The target was a DUF3168 domain-containing protein from Methylobacteriaceae, and the sequence used may be just one domain of it. Its binding site combined a helical stretch (Y71, A72, H75, R76 and E79) with strand residues D105, P107, K116 and R118 and loop residues T70 and A109.

Target sequence: MIYAGIAALLRADQQLSAVVGDRVYFLDAEQLGDYPDIIQYPSSGAPAETIEGAAPPWTRRISIECRGTTYAEAHRVGEHVLRILNNRVGLADDENIQACRVVSDVPLADDTSSIKRRVLDFRITHSPA

The starting design was a helical minibinder of 82 residues: SGMTREELIKKIIKSLKNIEDAIEDIEEMPEKIRKTIDELLKGKDPEETIKKIKKYVRNIMLFVMDIKENAKEILELLEELQ

The two are predicted to dock like this:
């Protein structure tokens, strides 16, 4: 599954792991709240398994939400994610990534939340390894 | 209040660290902006180059908000210490 592949790449990086640990989640964080962390989800809101009937490779748009207690923290997590994933090719767990490109990078400035967010959307072309 | 004096002081130190981190990130932005302005002057993709400059300027604004929020936190915690 591509989300497991992305999580494996992110957790394998020493610089990012020093900041987020293993706090890379799919869809939602199960428990409150050690920050910084990363949440990944489909950009369209569709479940990861809604693409059916087509032969690989598949192309998806995936959101990587970098969360921190400050904007600087969310910014720095996002910089690590960009370094790891942008222009990435190769093996990621049980997936082969053929192309991975950031297509949107939006800081979420919401004064009503103590949690600061930077959302990176990647367009990913992948196939089973 | 519910916090000990030691807990209040630890939170103040944390907020000060957050301010220091925001300052470090702000300090990186002018060089990125200047390099990107140089690209714009050379006629490189003006629409994309302007987008980059806007992004760096927005980052400065967000880091200033970090400083403001954490300074307010320090003042509130100091009131609690009184």
């Amino acid at each position: 599954m591509i989300y497991a592949g992305i999580a494996a790449l992110l957790r394998a990086d020493q610089q990012l792991s020093a900041v987020v640990g293993d706090r890379v989640y799919f869809l939602d964080a199960e428990q409150l709240g050690d920050y910084p962390d990363i949440i990944q989800y489909p950009s369209s809101g569709a479940p990861a398994e809604t693409i059916e009937g087509a032969a690989p490779p598949w192309t998806r748009r995936i959101s990587i939400e970098c969360r921190g207690t400050t904007y600087a923290e969310a910014h720095r997590v996002g910089e690590h994610v960009l370094r790891i994933l942008n222009n990435r090719v190769g093996l990621a767990d049980d997936e082969n990534i053929q192309a991975c490109r950031v297509v949107s990078d939006v800081p979420l400035a919401d004064d009503t939340s103590s949690i600061k967010r930077r959302v990176l959307d990647f367009r990913i072309t992948h196939s089973p390894a | 209040s519910g916090m000990t004096r030691e807990e209040l002081i630890k939170k103040i130190i944390k907020s000060l660290k957050n301010i220091e981190d925001a300052i470090e990130d702000i300090e990186e932005m002018p060089e990125k902006i200047r390099k990107t302005i140089d690209e714009l002057l050379k006629g490189k993709d003006p629409e994309e180059t302007i987008k980059k400059i806007k992004k760096y300027v927005r980052n400065i604004m967000l880091f200033v908000m970090d400083i403001k929020e954490n300074a307010k936190e320090i003042l509130e915690l100091l009131e609690e210490l009184q």

Every structure and outcome here was computed, so "better" and "worse" refer to predicted interfaces and never to measured affinities.

At the start, the binder's first helix set N18 against target T70, while its E24 and D25 formed salt bridges with target R76. On the second helix, L62, F63, M65 and D66 gathered around target Y71, flanked by salt bridges from binder K55 to target D105 and from binder E69 to target K116. Each round applied substitutions to the best design so far, the incumbent, and was judged against it.

Round 1 combined L62V, F63I and E69I, and the model suggested that they left affinity far lower than before. Binder L62 had rested against target Y71 and P107, and F63 against Y71, A72 and H75. The variant could not be placed reliably, so its new contacts were unknown. Shorter, beta-branched side chains may have failed to reach those surfaces, and isoleucine at 69 could not keep the salt bridge to target K116, but the effects could not be separated.

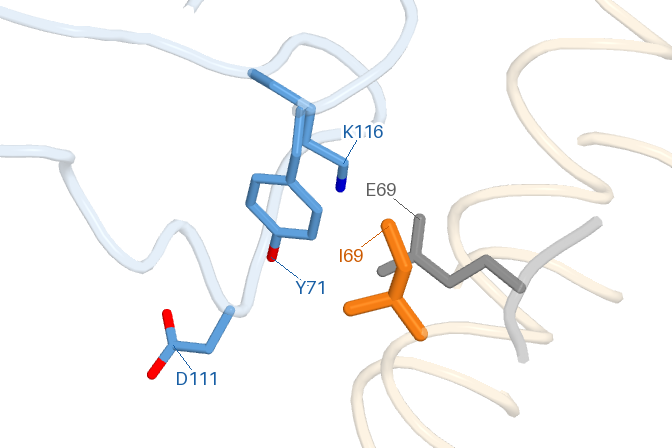
E69I is shown near target Y71, D111 and K116, with the old side chain gray, the new one orange and target residues blue. These views use one predicted model apiece and draw its polar contacts as dashes; the discussion ignores those that don't recur across predictions.

Round 2 tried L62M, F63I and M65Y, and predicted binding was greatly diminished, again without a trustworthy pose. All three binder positions had touched target Y71, and the replacements were still largely hydrophobic. That suggested shape mattered here as well as hydrophobicity, although F63I, shared with the previous round, could have accounted for both results.

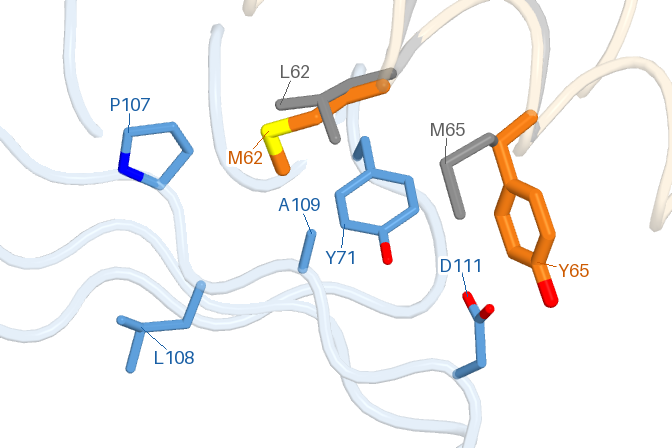
L62M and M65Y are overlaid on the earlier pose, near target Y71, P107 and A109.

After E24T, F63H and E69Q in round 3, the binder showed a large predicted loss in affinity. The substitutions removed the charges that had paired with target R76 and K116, and put a smaller, more polar ring where phenylalanine had met target Y71, A72 and H75. Any of these could have hurt, and no dependable arrangement emerged to tell them apart.

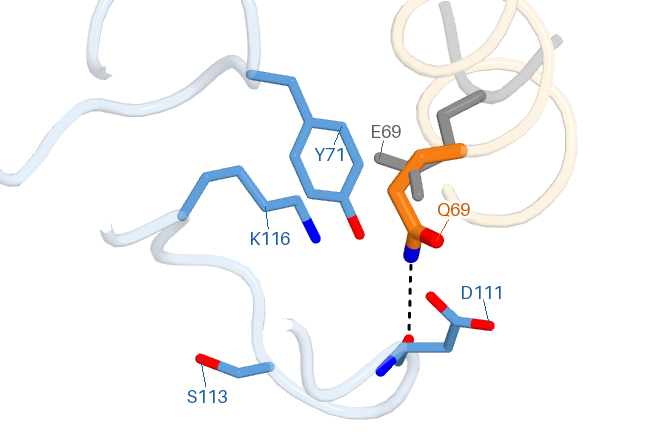
E69Q is shown with target Y71, D111, S113 and K116.

When R58L, L62Y and D66Q were introduced in round 4, predicted binding declined sharply. Binder R58 had only grazed target P107, but D66 had lain against T70 and Y71 and hydrogen-bonded to the backbone of Y71 and A72. Aspartate is well suited to accepting hydrogen bonds from backbone amides at the start of a helix. A longer, neutral glutamine may have spoiled that fit, or tyrosine may have crowded position 62. The model found no convincing placement.

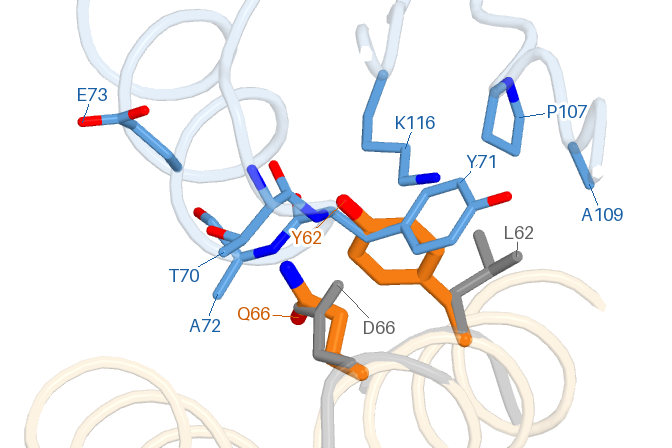
L62Y and D66Q are superimposed on the earlier pose, beside target T70, Y71, A72 and P107.

Round 5 made A22M alone, and the model suggested that it left affinity far lower. Alanine 22, on the binder's first helix, had made only marginal contact with target A72, yet with methionine the binding mode became uncertain. I would infer that there was little room there for a larger side chain.

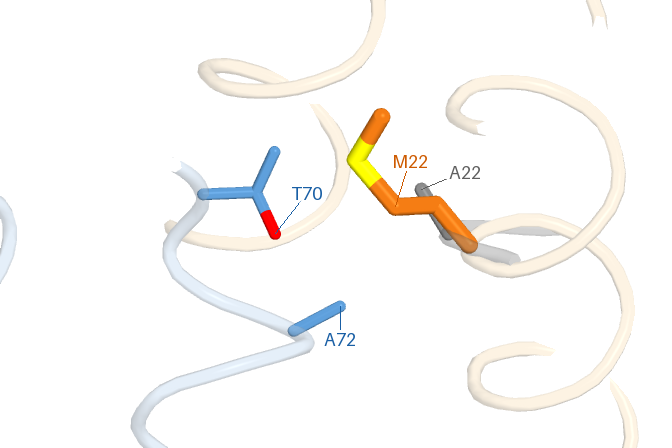
A22M is overlaid on the earlier pose, near target T70 and A72.

In round 6, the K55A mutant had its predicted binding roughly preserved. Binder K55 had formed a salt bridge with target D105 while sitting close to the like charge of target R118, and alanine made no lasting contact. The attraction and repulsion may have nearly cancelled, leaving the lysine worth little overall.

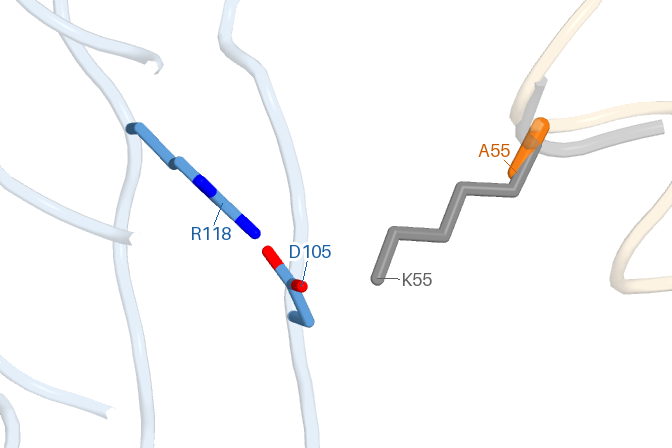
K55A is shown with target D105 and R118.

After A22L, M65W and D66F in round 7, the binder showed a large computed loss in affinity and no reliable pose. Each substitution added bulk beside target T70, Y71 or A72, and phenylalanine could not reproduce D66's hydrogen bonds to the target backbone. Crowding and lost polar bonding were both plausible causes.

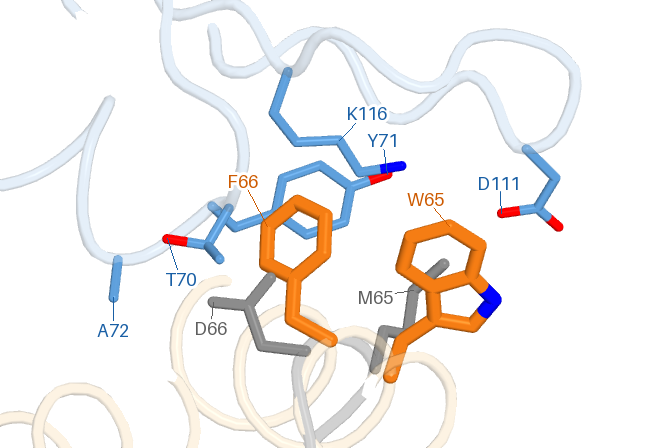
D66F and M65W are laid onto the earlier pose, near target T70, Y71 and A72.

When D66I was introduced alone in round 8, predicted binding declined steeply, and the complex could not be modelled with confidence. This isolated the importance of binder position 66. Isoleucine offered a nonpolar surface to target T70 and Y71 but no acceptor for the backbone of Y71 and A72, and burying backbone amides without a partner is generally costly.

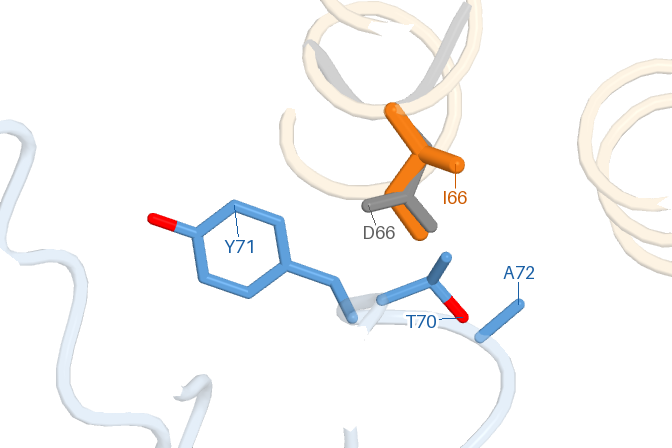
D66I is superimposed on the earlier pose, with target T70, Y71 and A72.

Round 9 combined L62Q, D66N and E69D, and the model suggested that they left affinity much lower. Asparagine kept the size of binder D66 without its charge, aspartate shortened the reach toward target K116, and glutamine put a polar group against target Y71 and P107. Two of these looked conservative, but with the pose unresolved and leucine also gone, neither could be judged individually.

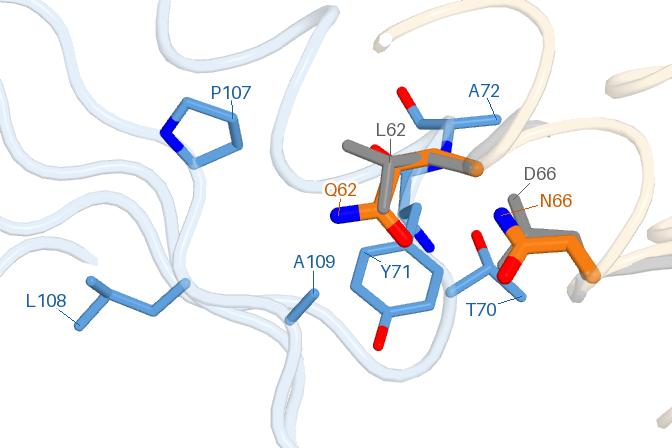
D66N and L62Q are overlaid on the earlier pose, near target Y71, A72, P107 and A109.

In round 10, the N59F mutant had greatly enhanced predicted binding and became the incumbent. Asparagine 59, on the binder's second helix, had only brushed target H75. Phenylalanine lay against H75, P107 and R118, and binder K55 also settled against target D105. Histidine, proline and arginine all offer surfaces that suit an aromatic ring, so the likely explanation was that F59 filled an underused space between the target's helix and strands.

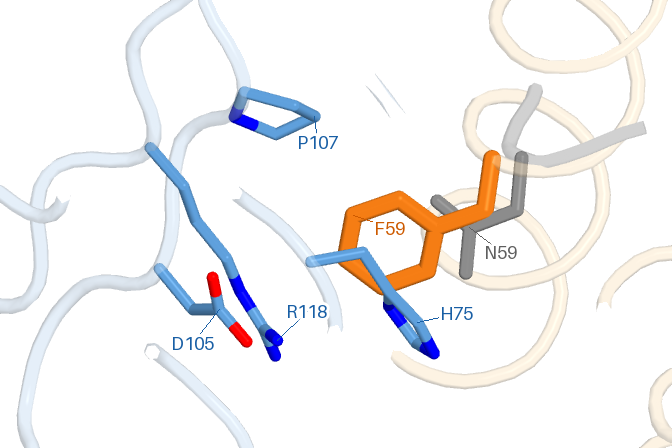
N59F is shown among target H75, D105, P107 and R118.

After D25K in round 11, the binder showed a predicted loss in affinity relative to the new incumbent. Binder D25 had paired with target R76, whereas lysine lay against H75. Binder E24 also lost its salt bridge to R76, and binder D21 lost the packing and backbone hydrogen bond it had made with that residue. A positive charge probably disturbed the acidic cluster around the arginine.

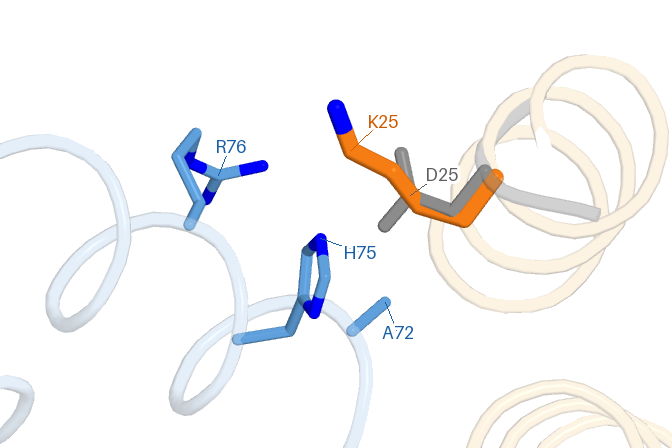
D25K is shown with target A72, H75 and R76.

When L40Y, K55L and M65Q were introduced in round 12, predicted binding improved, and all three were carried forward. Binder L55 gave up the salt bridge but lay against target D105 and P107, with no positive charge near R118. Q65 touched target Y71 as methionine had, and position 40 stayed clear of the target. Since alanine at 55 had been neutral, leucine's added packing was an attractive explanation, but this combination did not isolate it.

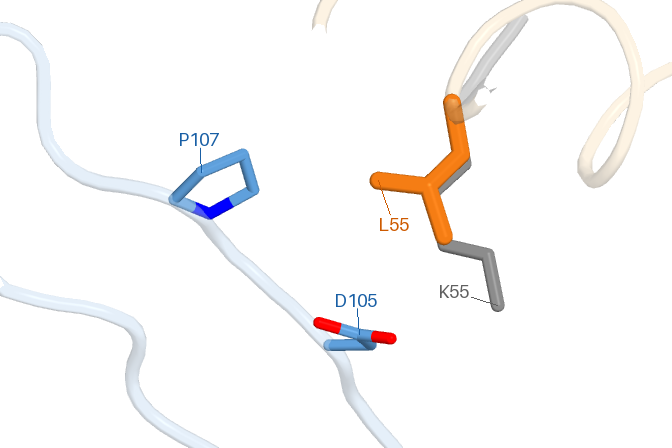
K55L is shown beside target D105 and P107.

Round 13 tried D21G, D25A and L62E, and the model suggested that they left affinity far lower. Binder D21 and D25 had both engaged target R76, while their replacements merely skimmed A72, and E24's salt bridge disappeared too. E62 stayed on target Y71 and reached L108, hydrogen-bonding to its backbone, but lost leucine's contacts with P107 and A109. Binder F59 also came off P107. The new hydrogen bond apparently could not offset these losses, and glycine may have weakened the helix as well.

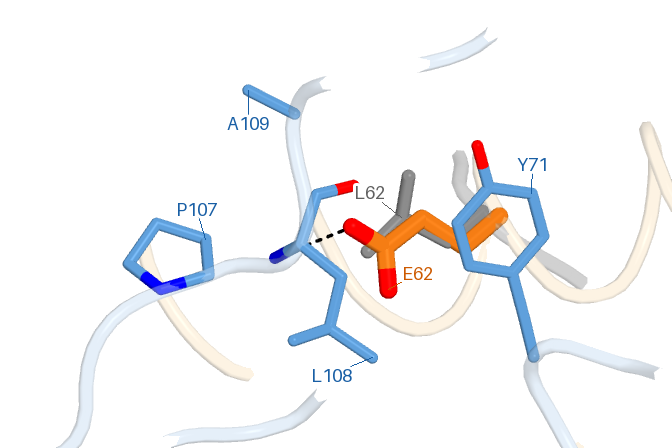
L62E is shown with target Y71, P107, L108 and A109.

In round 14, the F59H mutant had strongly diminished predicted binding. Histidine kept the contact with target P107 but lost those with H75 and R118. Together with the original asparagine, this suggested that binder position 59 needed a large nonpolar ring to span the patch, and that aromaticity alone was insufficient.

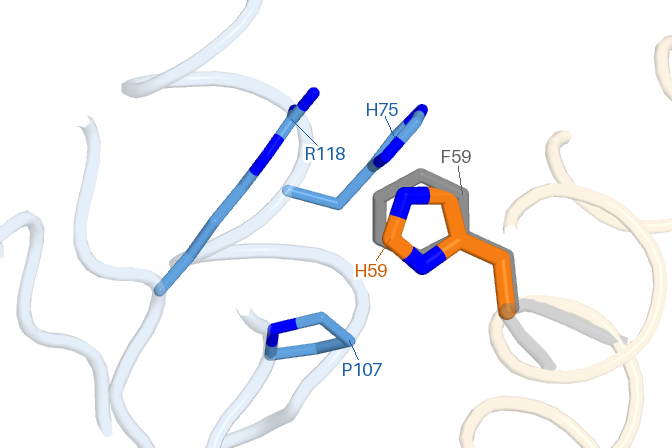
F59H is shown near target H75, P107 and R118.

After N18Q, D25L and D66E in round 15, the binder showed a large predicted loss in affinity. Binder Q18 still touched target T70, and E66 kept the contacts and backbone hydrogen bonds that aspartate had made. L25 traded the salt bridge for packing against target A72, H75 and R76. Elsewhere, binder D21 lost its packing and backbone hydrogen bond with R76, and Q65 left target Y71. Longer side chains may have nudged the helices out of position, but the contacts did not fully explain so large a drop.

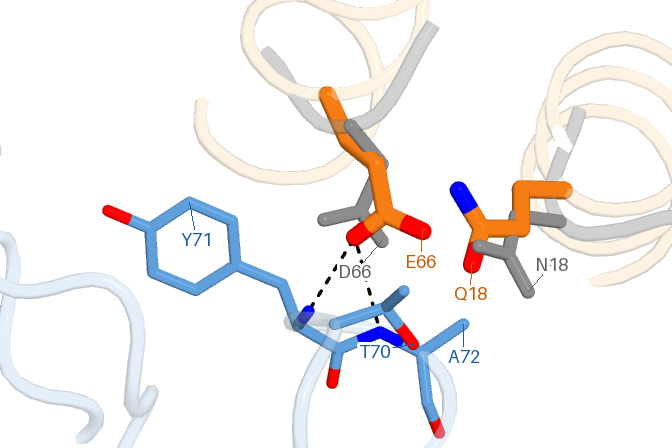
D66E and N18Q are shown with target T70, Y71 and A72.

When D25V, M29Q and R58N were introduced in round 16, predicted binding improved, and this variant became the incumbent. Binder V25 lay against target A72, H75 and R76, and binder E28 gained a salt bridge to R76 as D21 lost its contacts there. Q29 grazed target H75 just as methionine had, and N58 touched P107 more lightly than arginine had. A compact hydrophobic residue may have fitted well while E28 supplied the charge. However, leucine had reached the same target residues in the previous round, and neither was tested alone, so valine could not take sole credit.

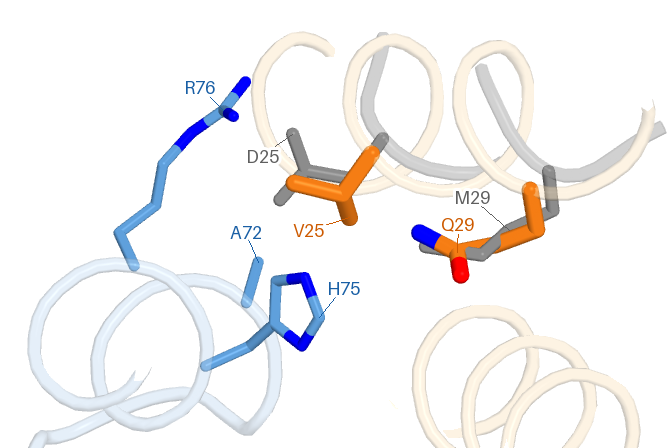
D25V and M29Q are shown near target A72, H75 and R76.

Round 17 combined N18F, E24L and K32E, and the model suggested that they left affinity much lower. Binder F18 remained on target T70, but L24 could only brush R76, and E32 lost the salt bridge that lysine had made with target E79. The whole pose shifted. Those charge pairs may have held the first helix in register, though the added bulk at 18 could also have moved it.

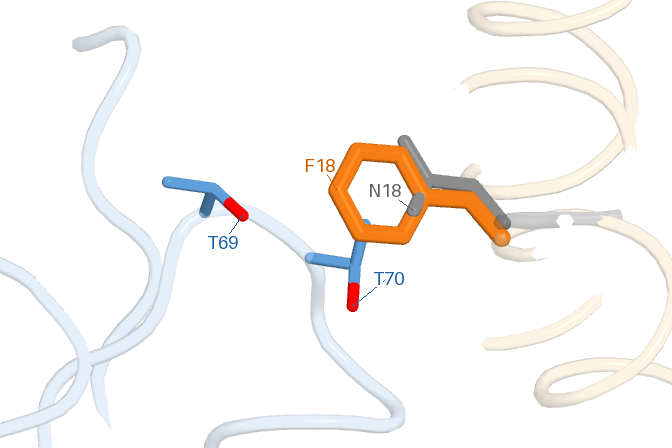
N18F is shown beside target T69 and T70.

In round 18, the A22N mutant had greatly diminished predicted binding. Asparagine touched target A72 as lightly as alanine had, but binder V25 lost contact with target R76, L55 with P107, and Q65 with Y71. Since both polar asparagine and nonpolar methionine had fared badly alone, size was the simplest shared explanation. A small residue here probably let both binder helices sit close to the target.

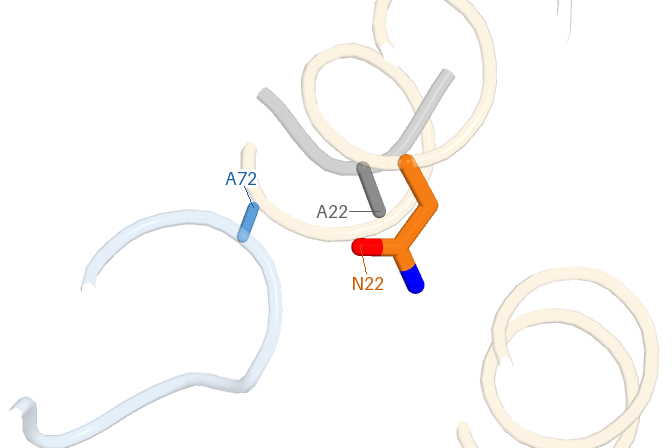
A22N is shown next to target A72.

After L41M, T49N and K51R in round 19, the binder showed approximate parity in predicted affinity, and the incumbent stayed. None of these binder positions had made steady contact with the target, and afterward only R51 grazed target D105. That fitted their location outside the main interface.

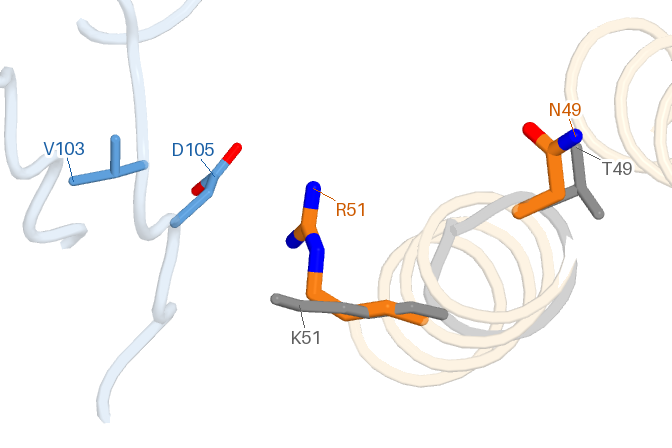
K51R and T49N are shown with target V103 and D105.

The best design overall came from round 16 and carried D25V, M29Q, L40Y, K55L, R58N, N59F and M65Q. It was predicted to bind far better than the start, with a confidently modelled interface.

Final sequence: SGMTREELIKKIIKSLKNIEDAIEVIEEQPEKIRKTIDEYLKGKDPEETIKKIKLYVNFIMLFVQDIKENAKEILELLEELQ

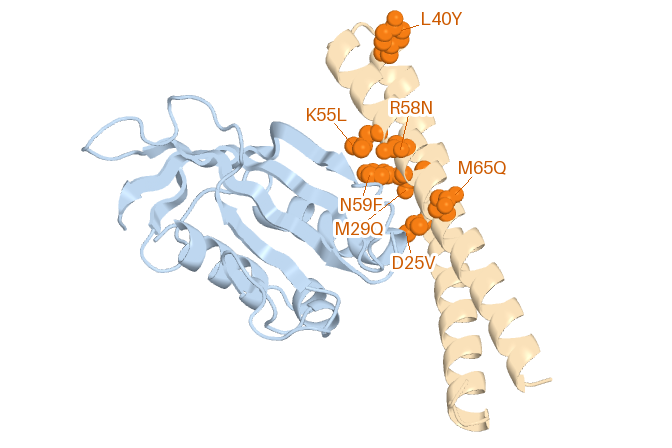
The whole final complex is shown with the target pale blue, the binder pale orange and side chains that differ from the start as orange spheres.

For this target, the predictions favored a nonpolar center with a precise polar anchor. The clearest evidence was for phenylalanine at binder 59 spanning target H75, P107 and R118, aspartate at 66 meeting the backbone of target Y71 and A72, and a small alanine at 22 facing target A72. Binder L62 and F63 covered the surface around target Y71, and every variant that changed them fared much worse, though always alongside other substitutions.

Around that center, the favored design placed leucine at 55 against target D105 and P107, valine at 25 against A72, H75 and R76, asparagine at 18 against T70, and glutamine at 65 against Y71. It also paired binder E24 and E28 with target R76, K32 with E79, and E69 with K116. Support for these choices came from contacts and combined substitutions, so it was less direct. The predictions argued against enlarging 22, putting a smaller polar side chain at 59, making 66 hydrophobic, or placing a positive charge at 25 beside target R76.